# Shaping a minibinder against a DUF5666 domain

An arginine stands on one strand of the target, a DUF5666 domain-containing protein from an Acidobacteriota bacterium, bringing positive charge to the edge of a patch of leucines and valines. The helix of a 74-residue minibinder lies against this site. Every structure and every effect on binding described here is computed, not measured.

Target sequence: MKPARVFRAIGLFLLLAGPSLHAACTSATAAGTFGFTTTGTLILPSGPVPVGAVGLITFQLNGDVSGNQDRSVGGIFAHETITGTRTVNRDCTISLLANVFDSSGTLVRTSTIAGVLVNNGKQIRGIFETVVLANGVSLDSVLTVDADRVQGHAQ

Starting binder: GVVKRVYYRDGDKEFVVVVDYDPDKKVYYLQVYDVASGRPVTVVGRHPGDGLSDEELREIAETAFEIYRSFFFN

Predicted complex (target, then binder):
């Protein structure tokens, strides 16, 4: 009898628990402060408008999000603050809900952003799913986000 | 010609969206003004179309103001 071939098939069963399951991510994987850039296009009824932004965003362990950004939309600069929530999935995808406030503290829009944690949670690659104005109107966009963990900073 | 004016308040400031129809090009132009100064605050849009109802004119004006408020105000 050739049981070694049967055990090697059983050994292939053990390999199914291996690297294809990936390193799991948790809320802790994303915790901390990231510097980010956003680039792309906002699609207005009047036509496409270029967007650039740079900012800081802090992900708390409990899923709360806070931050701020400097952005240019069609060449019009503003400083804005951000609050929100995020969810980290075991496959290292991340979902972000971002509420954006003007300098007076008034909510001006809300966005959802889909992303992925890479480089052991040191980087995020993201894309905007929605841009929703304060009156509930949705705008189309093609906006990408690149974020890198900020290290070793005094508060 | 001007076919609609819709007023908006934001804090202590008041704004008006003026909807101006060009029948030759069949386009509605939307412009936001600061009421106190009478000066335009930005060029907010063009909306192709013809024969929009009063409610439709109000809707495009509201959208123009909210785009201005979100991105171009300040």
């Amino acid at each position: 009898m050739k049981p070694a071939r049967v055990f090697r098939a059983i050994g292939l069963f053990l390999l199914l628990a291996g690297p294809s399951l990936h390193a799991a991510c948790t809320s802790a994987t994303a915790a901390g402060t990231f510097g980010f850039t956003t680039t792309g296009t906002l699609i207005l009824p009047s036509g496409p408008v270029p967007v650039g932004a740079v900012g800081l965003i802090t992900f708390q362990l409990n899923g709360d999000v806070s931050g701020n950004q400097d952005r240019s939309v069609g060449g019009i600069f503003a400083h804005e603050t951000i609050t929100g929530t995020r969810t980290v999935n075991r496959d290292c995808t991340i979902s972000l809900l971002a509420n954006v406030f003007d300098s007076s503290g008034t909510l001006v829009r809300t966005s959802t952003i889909a992303g992925v944690l890479v480089n052991n949670g040191k980087q995020i690659r993201g894309i905007f799913e929605t841009v929703v104005l304060a009156n509930g109107v949705s705008l189309d966009s093609v906006l990408t986000v690149d974020a890198d963990r900020v290290q070793g900073h005094a508060q | 010609g001007v076919v609609k004016r819709v007023y908006y308040r934001d804090g202590d400031k008041e704004f008006v969206v003026v909807v101006d129809y060009d029948p030759d090009k069949k386009v509605y132009y939307l412009q936001v003004y600061d009421v106190a100064s009478g000066r335009p605050v930005t060029v907010v849009g063009r909306h192709p179309g013809d024969g929009l109802s009063d409610e439709e004119l109000r809707e495009i004006a509201e959208t123009a103001f909210e785009i201005y408020r979100s991105f171009f105000f300040n």

The arginine is target R109, and it meets binder S70 and F71. Nearby, binder I67 and F72 rest against target L44. Each candidate makes one swap in the baseline, meaning the best binder so far, and is compared with it.

## The helix end and the neighboring strand

Binder R69, late in the helix, only grazes target T106 and V108. What does R69->W do?

Computed binding goes down, and the binder can no longer be placed reliably on the target. Such light contacts do not explain the loss.

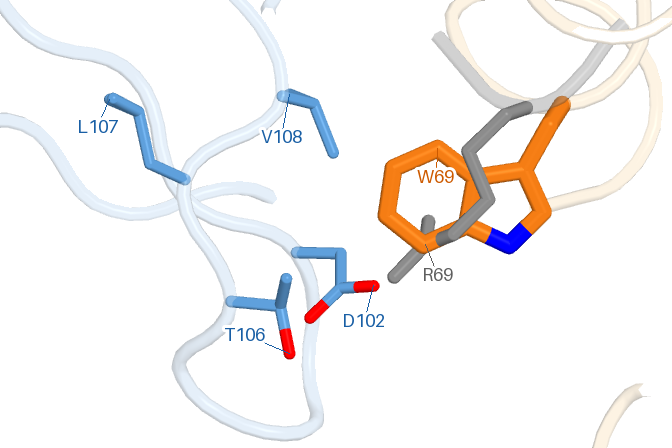
R69->W, with the old side chain gray, the new one orange, and target D102, T106, L107 and V108 blue. Each close-up shows one of several predicted models, with close polar atoms joined by dashes; a bond that most other predictions lack is treated as absent in the text.

How does R69->P fare at the same spot beside target T106 and V108?

This candidate underperforms in silico, with no dependable bound arrangement. Proline may disturb the helix, though both swaps also remove a positive charge that could matter.

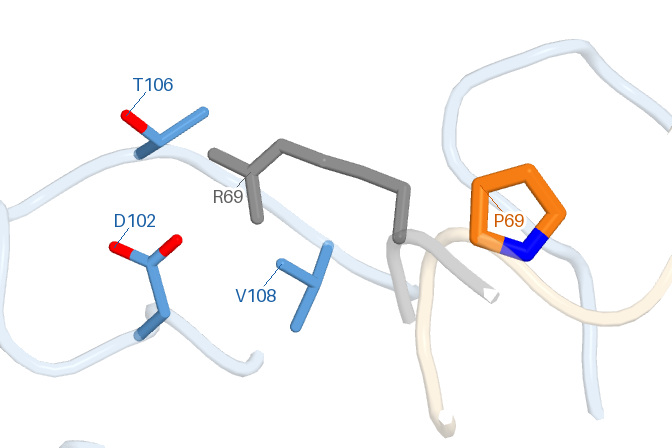
R69->P beside target D102, T106 and V108.

Binder S70 makes backbone hydrogen bonds to target R71 and R109, and also bonds to R109 through its side chain. What follows from S70->M?

Computed binding drops, and the binder's position becomes uncertain. Methionine lacks serine's hydroxyl and may be too long for this polar niche.

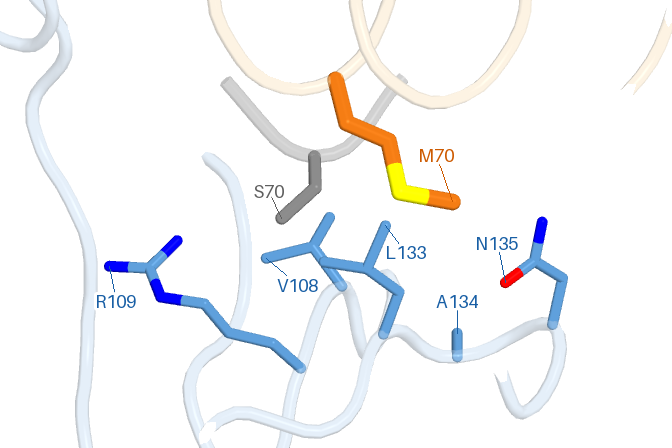
S70->M with target V108, R109, L133, A134 and N135.

On the binder's fourth strand, R46 brushes target P45 and S46. Does R46->Q change anything?

Computed binding holds about level, so arginine stays. Glutamine brushes the same residues, suggesting that the charge contributes little here.

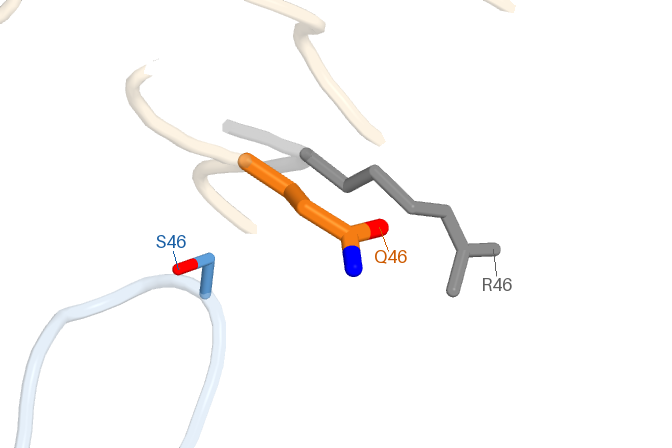
R46->Q next to target S46.

## The helix face

Binder F71 nestles among target L42, V73, R109, L133 and L139, with a backbone hydrogen bond to target R71. How does F71->I compare?

It underperforms the baseline in silico and yields no trustworthy placement. Isoleucine is still hydrophobic, but its shorter, branched side chain probably cannot fill the space as the ring does.

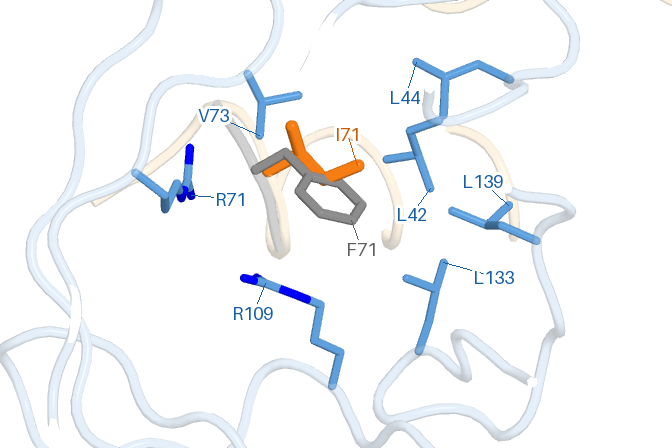
F71->I among target L42, L44, R71, V73, R109, L133 and L139.

Earlier in the helix, binder T63 lightly meets target P45 and V137. What comes of T63->E?

Computed binding goes down, leaving no clear bound arrangement. A longer, charged side chain plausibly sits poorly between these nonpolar neighbors.

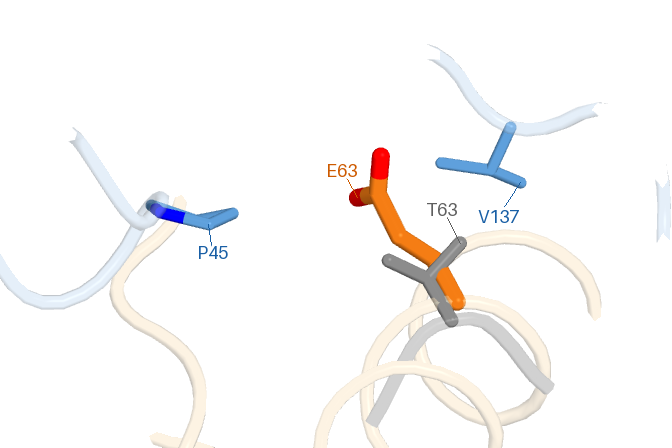
T63->E near target P45 and V137.

## The target loops around S46 and N135

Binder V43 lies in a loop and has no lasting contact with the target. What is the effect of V43->P?

Computed binding goes up sharply, and this candidate becomes the baseline. The proline rests on target S46, and binder R46 gains a backbone-to-backbone hydrogen bond with target P45. Binder T63 now hydrogen-bonds to target N135 and lies against V137, while binder F72 leaves target V73. Proline restricts the backbone, so it may hold the loop in a shape that seats both strand and helix better.

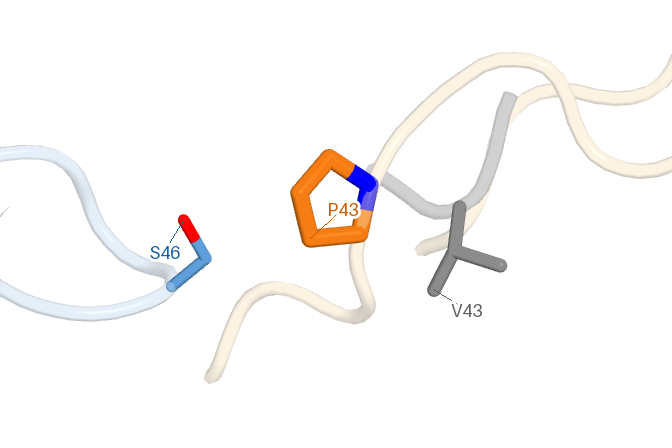
V43->P beside target S46.

Binder G45, on the fourth strand, skims target P45 and S46. What happens with G45->Y?

The candidate underperforms in silico by a wide margin. Tyrosine presses against both residues and binder F72 regains target V73, but the backbone bond between binder R46 and target P45 disappears. In this baseline, the ring may push the strand out of alignment.

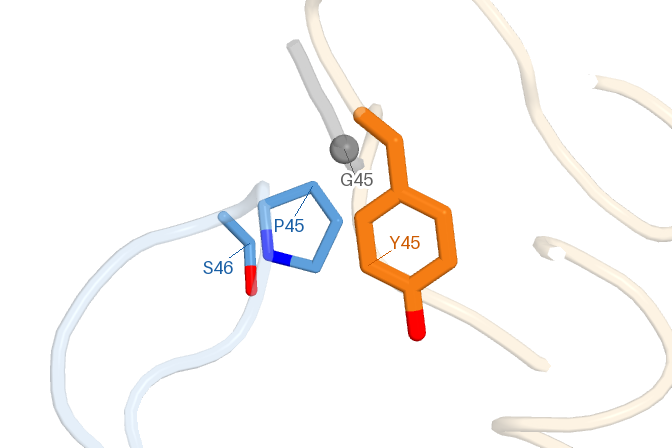
G45->Y with target P45 and S46.

Binder E66 leans from the helix onto target L133 and N135. Where does E66->L lead?

It outperforms the baseline in silico and is carried forward. Leucine keeps those contacts and adds target A134. Binder E62 also gains a hydrogen bond to target N135, and binder I67 reaches target L139. A nonpolar side chain likely suits this largely hydrophobic loop better than a carboxylate does.

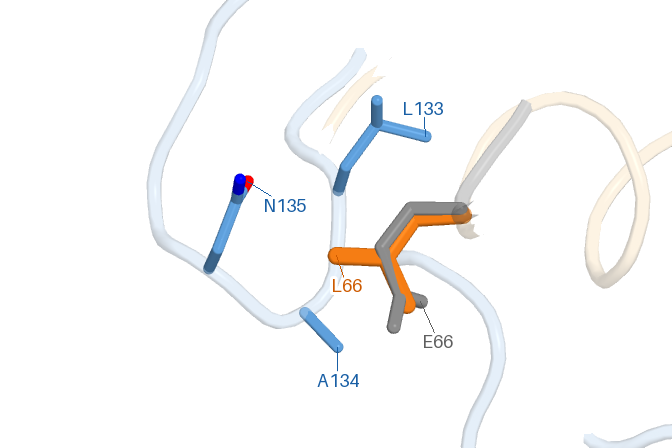
E66->L with target L133, A134 and N135.

With leucine in place, binder G45 still skims target P45 and S46. How does G45->F turn out?

Computed binding is essentially unchanged, and glycine stays. The ring lies against both residues and binder I67 loses target L139, but the strand's backbone bond survives. Bulk alone therefore seems not to explain the tyrosine result; either the hydroxyl or the different baseline could account for the contrast.

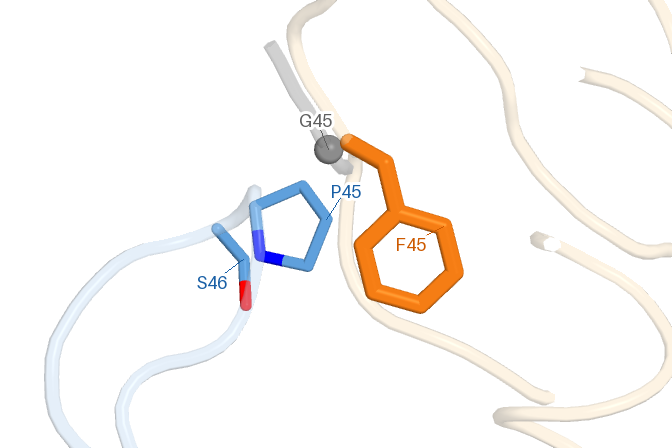
G45->F with target P45 and S46.

Binder E59, on the helix, just reaches target N135. What does reversing its charge with E59->R do?

The candidate roughly matches the baseline in silico and is set aside. Arginine grazes target N135 and V137, and binder E62 settles against N135. The position is probably too peripheral for charge to matter much.

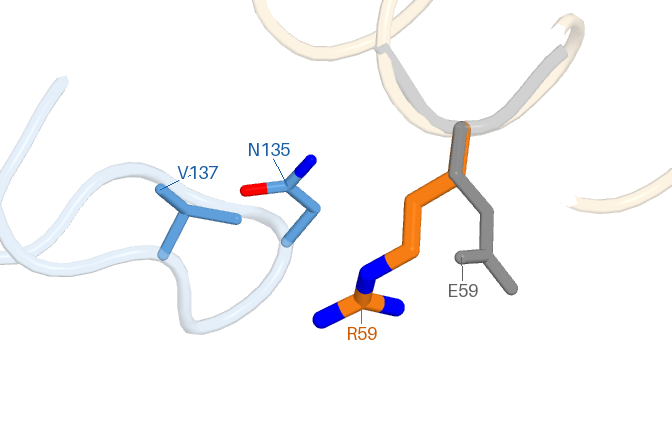
E59->R near target N135 and V137.

One turn along, binder E62 hydrogen-bonds to target N135. What about E62->T?

Computed binding hardly moves, so glutamate remains. Threonine loses the bond and keeps only a faint contact, which suggests the bond is dispensable.

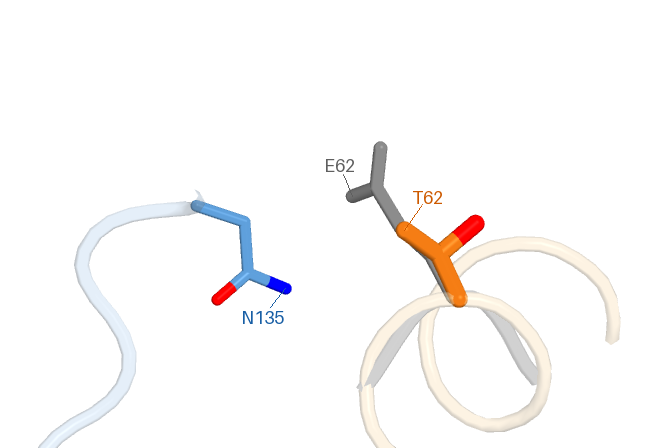
E62->T next to target N135.

## The binder's tail, strand and helix end

Just past the helix, binder F73 makes glancing contact with target R71. What results from F73->S?

Computed binding goes up, and the swap joins P43 and L66 in the binder's baseline. Serine only brushes target I76, so the contacts offer little explanation. Removing a large hydrophobic ring that has little to bury itself against may help.

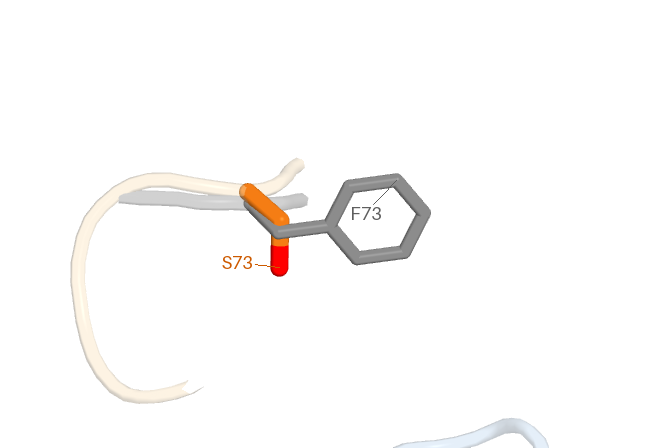
F73->S, with no target residue close enough to be drawn.

Binder G45 remains in slight contact with target P45 and S46. How does G45->F behave in this baseline?

The two designs are about even in silico, and glycine is retained. Phenylalanine again lies against both residues, so extra contact need not raise predicted binding.

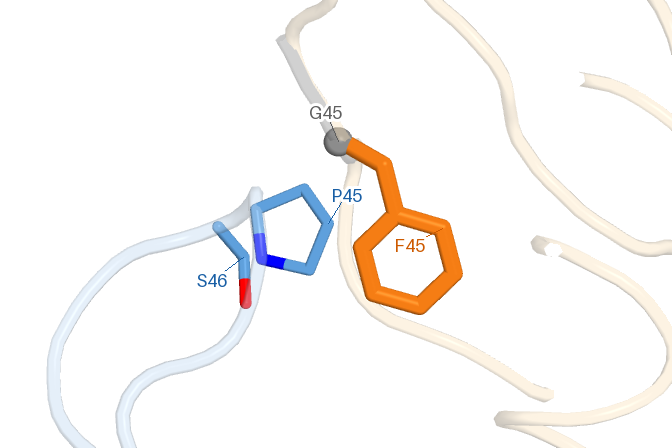
G45->F beside target P45 and S46.

Binder S70 still hydrogen-bonds to target R71 and R109. What happens when S70->E brings a negative charge to these arginines?

Computed binding goes down. Glutamate forms a salt bridge with target R109, rests against it and V108, and keeps the backbone bond to R71, but it also approaches the negative target E80. Binder L66 loses target L133 and A134, and binder F71 loses its backbone bond to target R71. Repulsion and crowding probably outweigh the salt bridge, and crowding would fit the methionine result too.

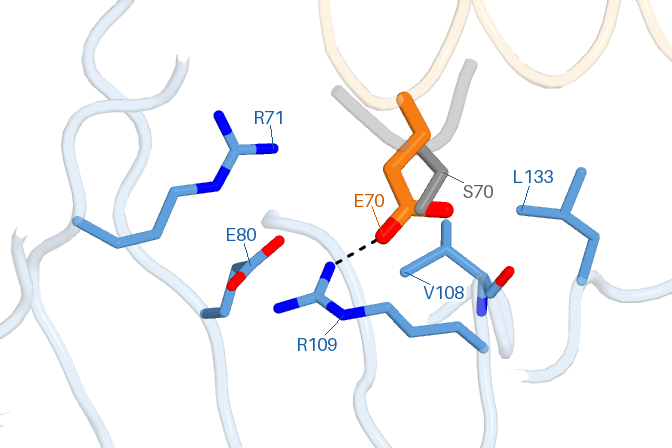
S70->E among target R71, E80, V108, R109 and L133.

## Contacts with target P45, S46 and N135

The backbone of binder R46 hydrogen-bonds to that of target P45. Does R46->K make a difference?

Computed binding stays about the same, and the swap is not kept. Lysine preserves the bond, as expected of an interaction that uses no side-chain atoms.

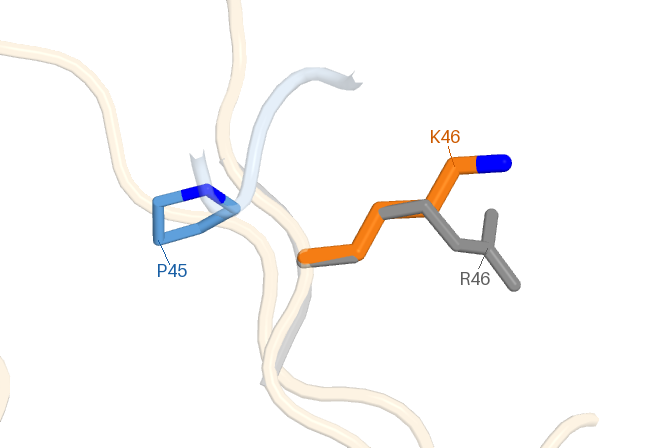
R46->K next to target P45.

Binder E62 has its hydrogen bond to target N135. How does E62->Y perform?

It about ties the baseline in silico, leaving glutamate in place. Tyrosine trades the bond for packing against N135, and binder F71 picks up target L44. Together with the threonine result, this points to a tolerant position.

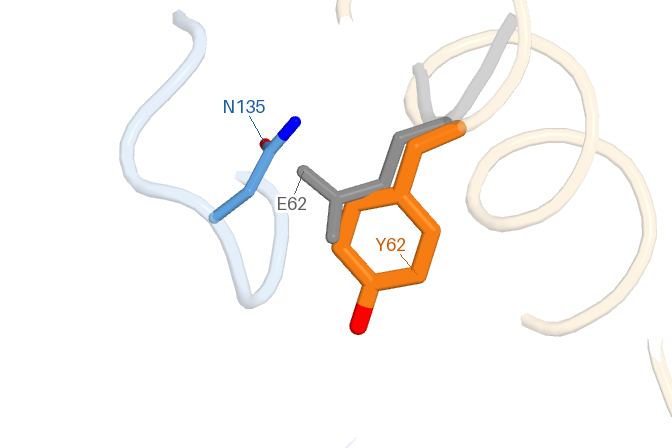
E62->Y beside target N135.

Binder P43 rests on target S46. What does P43->Y bring?

This candidate underperforms in silico. Tyrosine only grazes target L44 and S46. Binder R46 now touches target S46 and binder F72 regains target V73, but the backbone bond to target P45 is lost, as is binder T63's packing on target V137. This partly reverses the changes seen with proline, supporting the idea that loop shape matters.

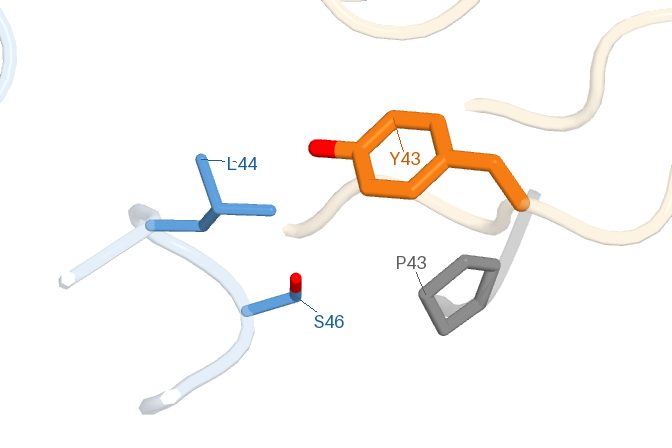
P43->Y with target L44 and S46.

In the same loop, binder V44 brushes target S46. What is the outcome of V44->L?

Computed binding is little changed, so valine stays. Leucine makes the same faint contact, and its extra length apparently goes unused.

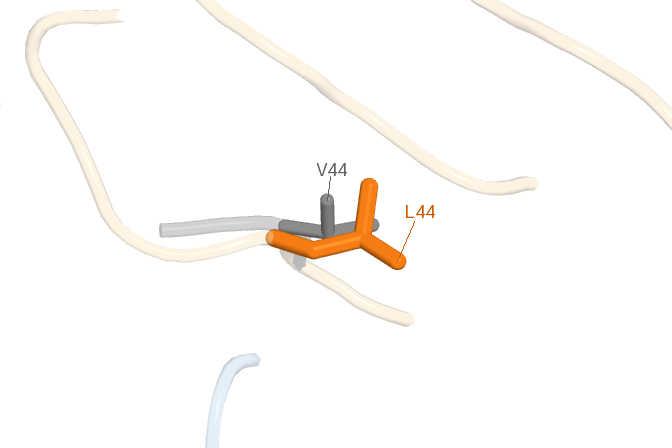
V44->L, with no target residue near enough to be shown.

## The whole interface

The best design overall carries V43->P, E66->L and F73->S, and it far outperforms the start in silico.

Final binder: GVVKRVYYRDGDKEFVVVVDYDPDKKVYYLQVYDVASGRPVTPVGRHPGDGLSDEELREIAETAFLIYRSFFSN

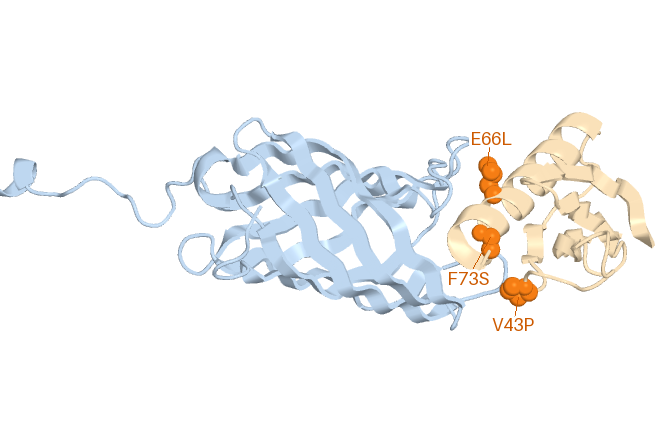
The final complex, with the target pale blue, the binder pale orange and the side chains that differ from the start as orange spheres.

The predictions favor a helix with a hydrophobic face. Binder F71 sits among target L42, V73, R109 and L139, where a ring does better than isoleucine, and binder L66 covers target L133, A134 and N135. Binder I67 and F72 both meet target L44, though neither is varied here. Small polar side chains complete the face: binder S70 bonds to the target arginines, and binder T63 meets target N135 and V137.

Outside the helix, the predictions favor proline at binder position 43, which comes with the backbone bond from binder R46 to target P45, and serine over phenylalanine at binder position 73. Binder positions 44, 46, 59 and 62 tolerate the swaps tried. The binder changes to avoid, by these predictions, are long side chains at 70, glutamate at 63, tryptophan or proline at 69, and tyrosine at 43 or 45.